Biochemist: The target is an acyl carrier protein from Bacteroidota: MVDKDLFLAGFRDLFDETDPQEIQFETQYKDLEEWSSLTVLSLIVHFEDNYKVKLSPVNIQESSTVDDLYKLIV

The starting nanobody is: EVQLVESGGGLVQAGGSLGLSCSASGLTSNYDVRGWYRQAPGKQREFVARISFNGRTKYADTVKGRFTISRDNAKNTVYLQMNSLKPEDTAVYYCSSLDTSNDNYWGQGTLVTVSS

Here is the predicted structure of the unmutated complex.
């Protein structure tokens, strides 16, 4: 079981320019200004490397919040 | 209770160097993002640098290349090495900690004065 706080800290770390305070579990992460094809790739790699979960385009399309992404791991 | 205590401030000549430290107590985890901010007289507080729990750093453009943030998780301490100081770096420097509950903690600040 993945520690929820560790997940959030790791997710914040995917963004170079975004103030981490803007990134919470209820944040609609696709609305972040830094959300781009680069961050999509980083997210996919992060999930596979750290959780052994292969994120699909459908997973990303159907999720809206950071919490939605966390639930794909548990 | 979470407490942050800055130290290392003082008076330094332009072109000189100064190191700041920030000790933390009461933190419940090491997943926080630690940062440094500064406020000059008559100006708004501005971002200087931050460091994630994994050591990833970001700097304000005005300090990039001159300032270095680092952290020692074993000591719950964050450092700001300031080189090539300019009079415009004069400010009260505050350290911060942002936890995963989105609570943001601040120190009381330490004054850095850079004279020409």
């Amino acid at each position: 079981m993945v520690d929820k706080d560790l997940f959030l800290a790791g997710f914040r770390d995917l963004f170079d320019e975004t103030d981490p305070q803007e990134i919470q579990f209820e944040t609609q992460y696709k609305d972040l200004e830094e959300w781009s094809s680069l961050t999509v790739l980083s997210l996919i790699v992060h999930f596979e490397d750290n959780y052994k979960v292969k994120l699909s385009p459908v997973n990303i399309q159907e999720s809206s919040t950071v919490d939605d992404l966390y639930k794909l791991i548990v | 209770e979470v407490q942050l205590v800055e130290s290392g401030g003082g008076l330094v000549q332009a072109g000189g160097s100064l190191g700041l430290s920030c000790s933390a107590s009461g933190l419940t985890s090491n997943y926080d993002v630690r940062g440094w901010y500064r406020q000059a007289p008559g100006k708004q507080r501005e971002f200087v640098a931050r460091i994630s729990f994994n050591g990833r750093t970001k700097y304000a453009d005005t300090v990039k290349g001159r300032f270095t943030i680092s952290r020692d998780n074993a000591k719950n301490t964050v450092y700001l090495q300031m080189n090539s100081l300019k009079p415009e770096d004069t400010a009260v420097y505050y350290c911060s900690s942002l936890d995963t509950s989105n609570d943001n903690y601040w120190g009381q600040g330490t004054l850095v004065t850079v004279s020409s």

Structural biologist: Every structure and binding outcome here is a prediction, with nothing measured.

Biochemist: Numbering sequentially along each chain, what does R56K do in the binder's CDR2?

Structural biologist: Arg56 forms salt bridges with target Asp13 and Asp16 and hydrogen-bonds to the Asp13 backbone. With lysine, predicted binding is improved, and this mutant becomes the parent. Lys56 gives up the Asp13 salt bridge but adds a hydrogen bond to the backbone of target Phe15, so its compact charged tip may fit this spot better.

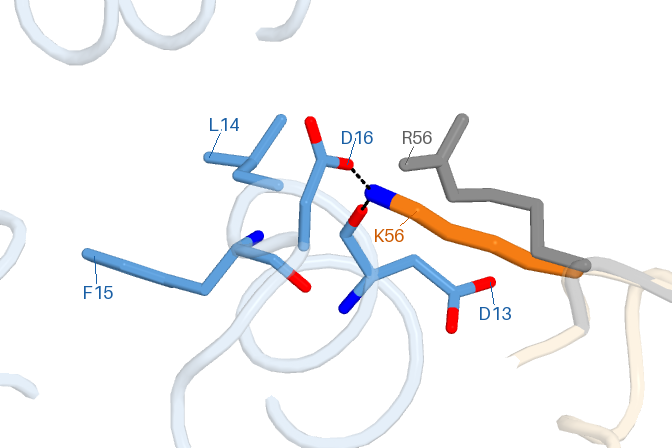
R56K beside target Asp13, Phe15 and Asp16, with the old side chain gray, the new one orange and target residues blue. These views use one predicted model apiece and draw its polar contacts as dashes; the description keeps to bonds found in a majority of the models.

Biochemist: What about Y31W/L98F/D99W/N102T?

Structural biologist: In CDR1, Tyr31 rests against target Asp5 and Leu6. In CDR3, Leu98 covers target Pro20 and Gln21, while Asn102 and the Asp99 backbone hydrogen-bond to target Arg12. Computed binding goes down sharply. No reliable complex emerges; the larger rings may crowd the interface, but no single mutation can be blamed.

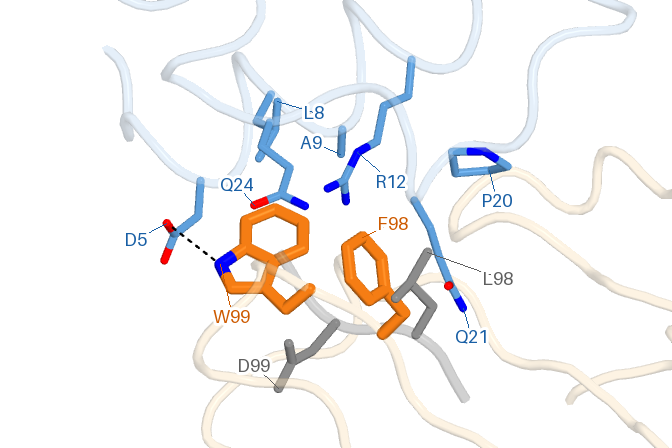
L98F and D99W near target Arg12, Pro20 and Gln21.

Biochemist: And S29N/V33T/S52H/N54L?

Structural biologist: In CDR1, Ser29 makes no lasting contact and Val33 touches target Pro20. In CDR2, Ser52 and Asn54 hydrogen-bond to target Asp13. The mutant ranks higher and becomes the parent.

His52 bonds to the backbone of target Arg12 and Phe15 and lies against Arg12, Asp13 and Pro20. The binder's backbone at Phe53, Leu54 and Gly55 now holds Asp13, and its Arg50 gains a bond to the target's Asp16 backbone, though Lys56 loses its bond to the Asp13 backbone. Asn29 and Thr33 behave like their predecessors. The reorganized CDR2 contacts probably explain the gain, although all four mutations arrive together.

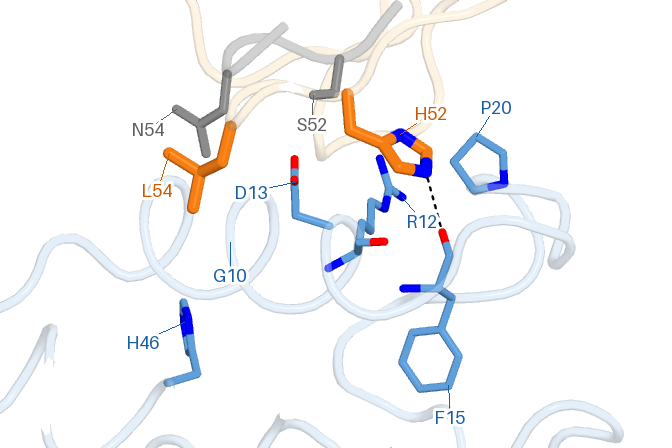
S52H and N54L with target Arg12, Asp13, Phe15 and Pro20.

Biochemist: How does Y31R/F53M/L54K/N102T fare?

Structural biologist: Binder Tyr31, Phe53 and Leu54 line the target helix at Asp5, Leu6, Ala9 and Asp13, and Asn102 meets target Arg12, Gln21 and Gln24. This is a far poorer predicted binder, with no dependable placement. Removing the aromatic rings from the helix may contribute.

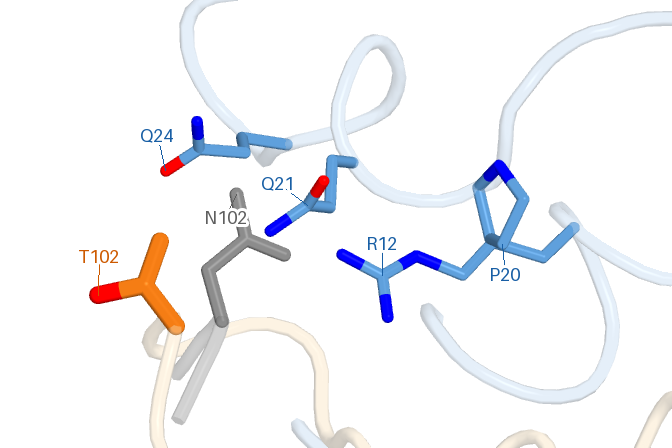
N102T laid onto the parent's pose, near target Arg12, Gln21 and Gln24.

Biochemist: What happens with K58E/T100D?

Structural biologist: Lys58 in CDR2 pairs with target Glu17. Thr100 in CDR3 hydrogen-bonds to target Asp5 and nestles against Leu8 and Ala9. Predicted binding is greatly reduced. The arrangement is uncertain, but each new carboxylate would face an acidic target residue, making repulsion plausible.

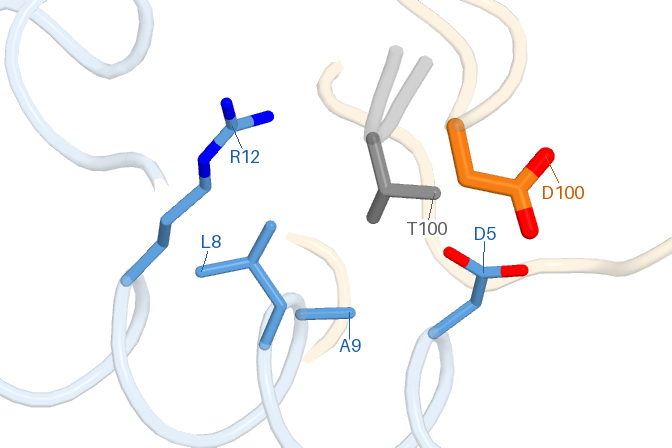
T100D laid onto the parent's pose, near target Asp5, Leu8 and Ala9.

Biochemist: What does R50P do?

Structural biologist: Arg50 in CDR2 bonds to the target backbone at Asp16 and Thr18 and leans on Pro20. Proline is predicted to diminish binding severely, leaving no clear docking position. It cannot donate those hydrogen bonds and may also distort the binder's strand.

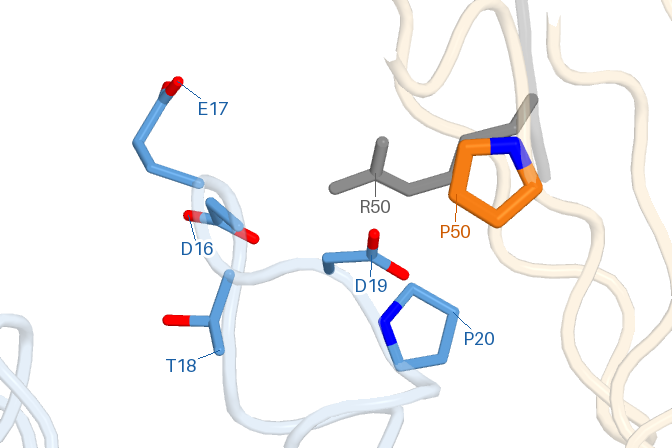
R50P beside the target stretch from Asp16 to Pro20.

Biochemist: And H52S/K56R, which restores two starting residues?

Structural biologist: His52 bonds to the backbone of target Arg12 and Phe15, and Lys56 lies against target Asp13 and Asp16. The mutant ranks much lower. Ser52 bonds to Asp13 and Arg56 makes salt bridges with both aspartates, but the binder's Phe53 and Leu54 backbone releases Asp13. Added charge pairs apparently cannot replace that network.

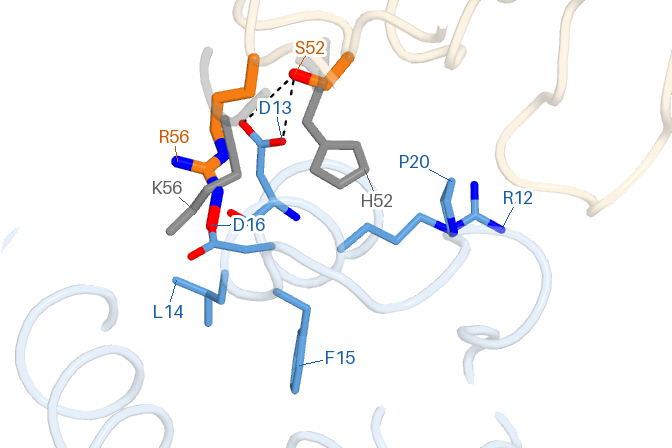
H52S and K56R with target Arg12, Asp13, Phe15 and Asp16.

Biochemist: What about K56R alone?

Structural biologist: Besides touching both aspartates, Lys56 bonds through its backbone to target Asp13. With arginine, computed binding goes down steeply. Arg56 gains a salt bridge to target Asp16, but binder His52 loses its bond to target Phe15 and its packing against Arg12. The bulkier group seems to unsettle its neighbor.

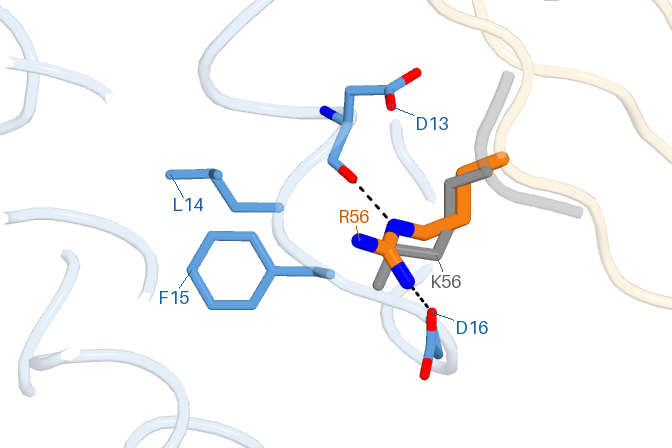
K56R beside target Asp13 through Asp16.

Biochemist: How does R50I/F53I compare with the parent?

Structural biologist: Arg50 holds the target loop at Asp16 and Thr18, and Phe53 covers target Leu6 and Ala9. Predicted binding is much reduced, and the complex is poorly defined. Isoleucine offers neither arginine's hydrogen bonds nor phenylalanine's broad face, and either loss could matter.

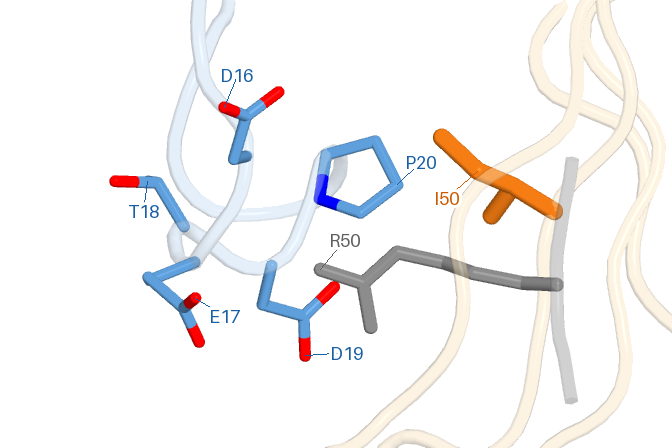
R50I near target Asp16, Thr18 and Pro20.

Biochemist: What comes of Y31R/R50H/F53V/K56H?

Structural biologist: Binder Tyr31 and Phe53 share target Leu6, while binder Arg50 and Lys56 both reach target Asp16. This mutant ranks far below the parent and has no trustworthy placement. Helix and loop contacts are altered at once, so their effects cannot be separated.

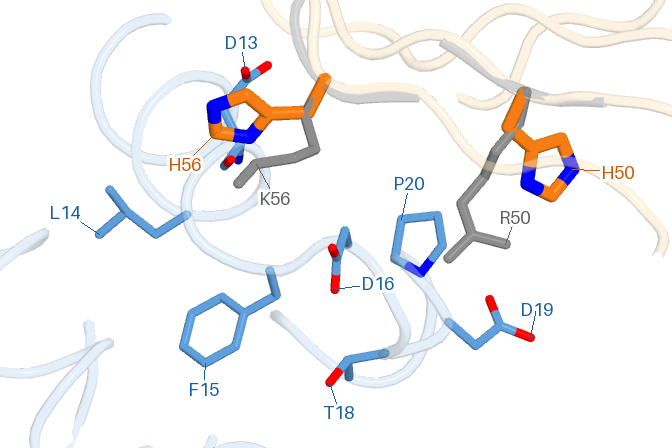
R50H and K56H laid onto the parent's pose, near target Asp13, Asp16 and Thr18.

Biochemist: And Y31N/L98P/N102P/N104S?

Structural biologist: Tyr31 sits on target Asp5 and Leu6. In CDR3, Leu98 and Asn102 contact target Gln21, which Asn104 only grazes. The result is a much poorer predicted binder. Its contacts are unclear, though two prolines could well reshape CDR3.

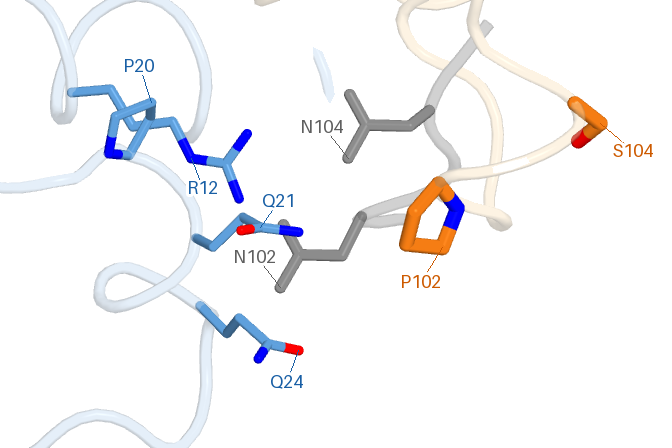
N102P and N104S laid onto the parent's pose, near target Arg12, Gln21 and Gln24.

Biochemist: What does H52S do by itself?

Structural biologist: His52 fits among target Arg12, Asp13 and Pro20, bonding to the backbone at Arg12 and Phe15. Serine is predicted to diminish binding greatly. It bonds to Asp13 instead, while binder Phe53 and Leu54 lose their backbone bonds to that residue, and Arg50 lets go of target Asp16. This suggests that histidine organizes the surrounding contacts as well as making its own.

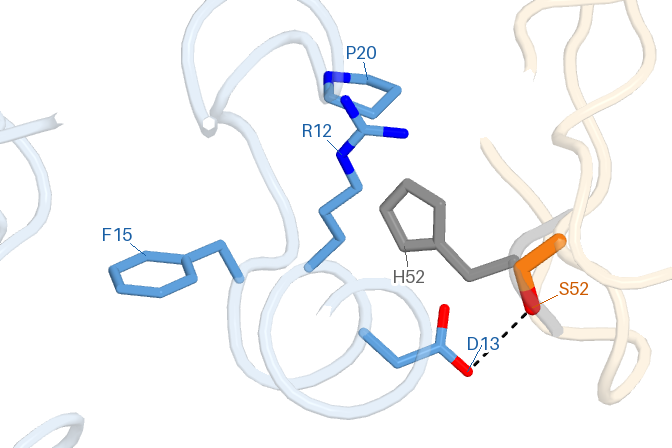
H52S among target Arg12, Asp13, Phe15 and Pro20.

Biochemist: What about K58R?

Structural biologist: Lys58 lies against target Glu17 and forms a salt bridge with it. The mutant ranks far lower. Arg58 keeps both interactions, so the contacts do not explain the drop.

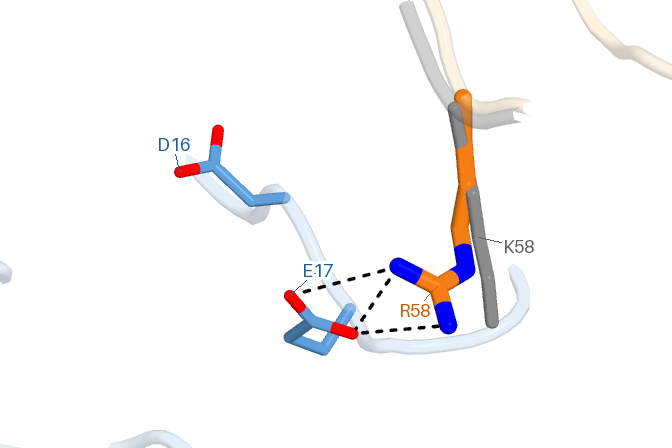
K58R beside target Asp16 and Glu17.

Biochemist: And R50N?

Structural biologist: Arg50 spans the gap to the backbone of target Asp16 and Thr18. Computed binding goes down markedly, with no convincing complex. Asparagine can donate hydrogen bonds, but it is short and neutral, so reach or positive charge probably matters beside this acidic loop.

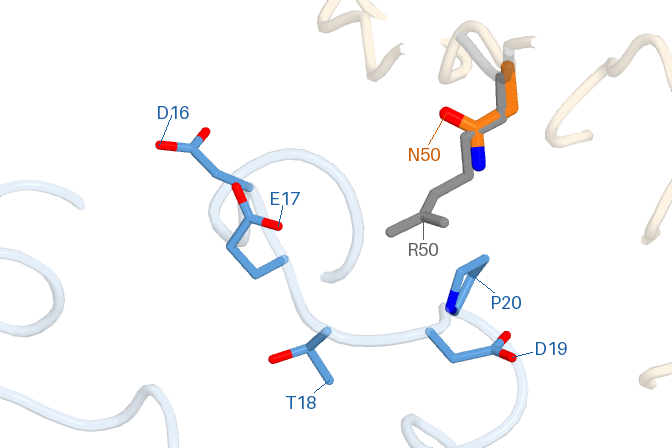
R50N facing target Asp16, Thr18 and Pro20.

Biochemist: How does H52L/D99E turn out?

Structural biologist: His52 bonds to the target backbone at Arg12 and Phe15, and Asp99 uses its own backbone to bond to target Arg12. Predicted binding is reduced. Leu52 still touches Arg12 and Asp13 but lacks histidine's hydrogen bonds. Glu99 only brushes Arg12, which now bonds to the binder's Thr100 backbone. Leucine's bulk may partly stand in for histidine, though the second mutation clouds that reading.

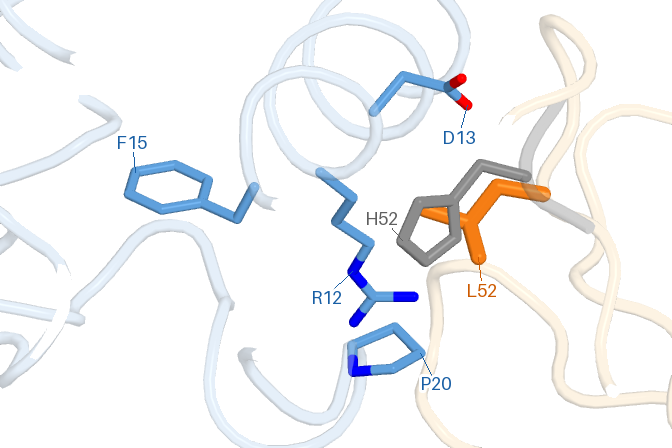
H52L with target Arg12, Asp13, Phe15 and Pro20.

Biochemist: What is the effect of T100R?

Structural biologist: Thr100 tucks against target Asp5, Leu8 and Ala9, hydrogen-bonding to Asp5. Arginine makes a far poorer predicted binder, without a settled position. Since the mutant carrying aspartate here also suffers, small size and fit may count for more than charge.

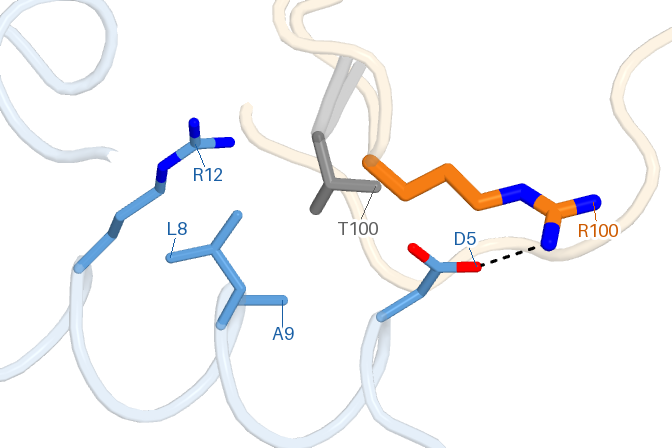
T100R near target Asp5, Leu8, Ala9 and Arg12.

Biochemist: And Y31L/R50Q/L54F/L98K?

Structural biologist: Binder Tyr31 and Leu54 touch opposite ends of the target helix, while binder Arg50 and Leu98 both meet target Pro20. Predicted binding is strongly reduced, and no new contacts can be trusted. That agrees with the other Arg50 replacements, but any of the four mutations may contribute.

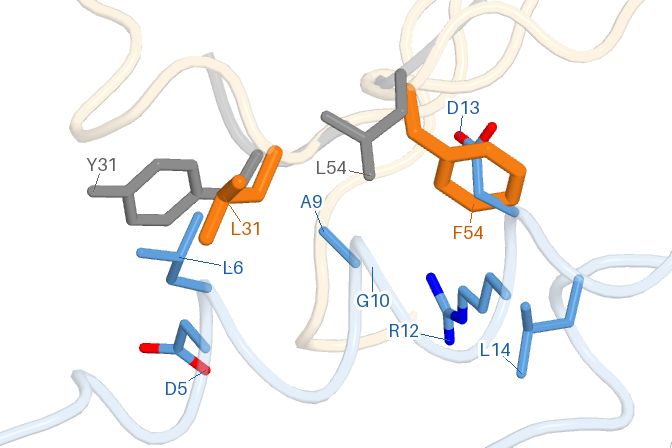
Y31L and L54F laid onto the parent's pose, near target Asp5, Leu6 and Asp13.

Biochemist: What happens with T28K/N30G?

Structural biologist: Thr28 and Asn30 lie in CDR1, and neither touches the target consistently. The pair is predicted to boost binding, and this mutant becomes the parent. Lys28 just grazes target Asp5, and Gly30 makes no lasting contact. Charge attraction or a more accommodating loop might help, but the contacts alone explain little.

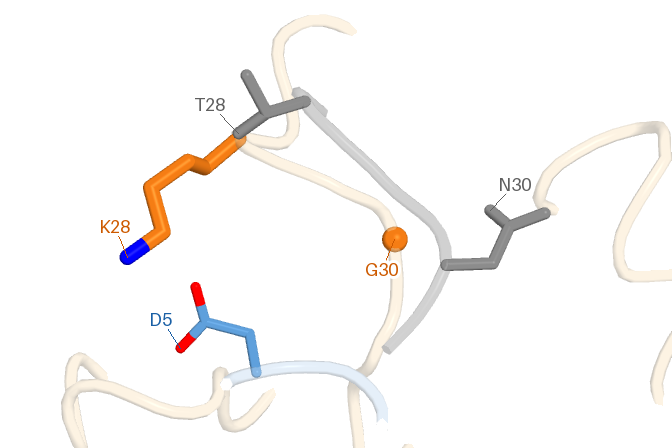
T28K and N30G with target Asp5.

Biochemist: What about Y31D/K56L/D99H/T100E?

Structural biologist: Binder Tyr31 and Thr100 both touch target Asp5, Lys56 meets target Asp13 and Asp16, and the Asp99 backbone bonds to target Arg12. Computed binding goes down heavily, and the docking is unresolved. New acids near Asp5 and a lost positive charge near Asp16 could each suit this acidic surface poorly.

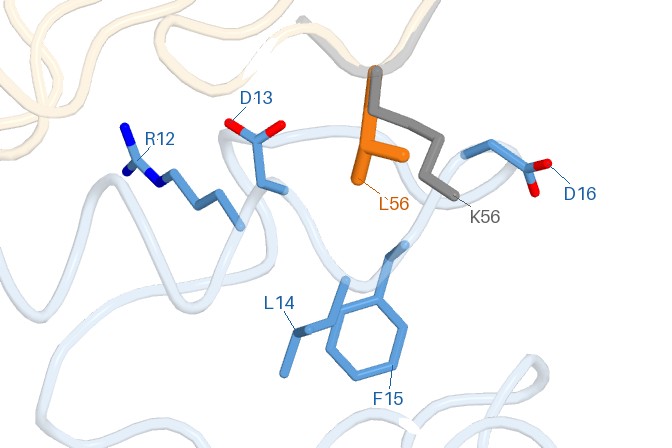
K56L laid onto the parent's pose, near target Asp13 and Asp16.

Biochemist: Which design ranks highest overall?

Structural biologist: The one carrying T28K/S29N/N30G/V33T/S52H/N54L/R56K. It is a far better predicted binder than the starting nanobody, with a confidently modelled interface.

Its sequence is: EVQLVESGGGLVQAGGSLGLSCSASGLKNGYDTRGWYRQAPGKQREFVARIHFLGKTKYADTVKGRFTISRDNAKNTVYLQMNSLKPEDTAVYYCSSLDTSNDNYWGQGTLVTVSS

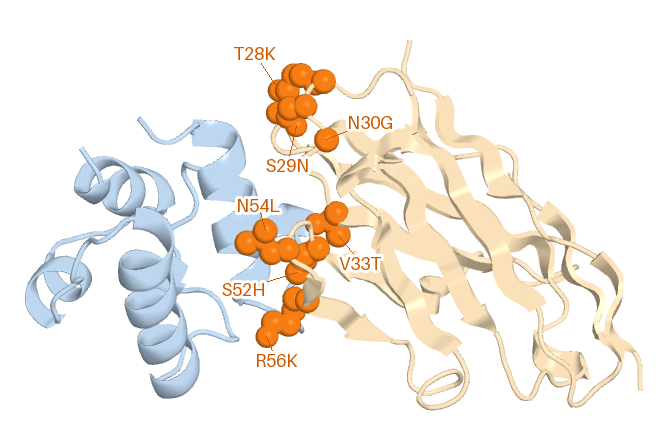
The whole final complex, with the target pale blue, the binder pale orange and side chains that differ from the start as orange spheres.

Biochemist: So what does this target want from a binder?

Structural biologist: The predictions favor a CDR2 that holds target Asp13 with its backbone and reaches the target's backbone with its side chains. Single mutations support histidine at binder position 52, for packing plus hydrogen bonds, and a long, positive arginine at 50. They also support lysine at 56 and 58, beside target Asp16 and Glu17. Charge alone is insufficient, since arginine ranks lower at both.

Around that core, the favored binder has aromatic Tyr31 and Phe53 on the target helix, a small polar Thr100 by target Asp5, hydrophobic Leu98 on target Pro20, and Asn102 bonding to target Arg12 and Gln21. Of these, only Thr100 is mutated alone, so the other preferences are less certain. Lys28 and Gly30 are favored as a pair at the binder's rim.

The predictions argue against new acids facing the target's acids, a bulky residue at 100, prolines at contact positions, and replacing several helix-facing residues at once.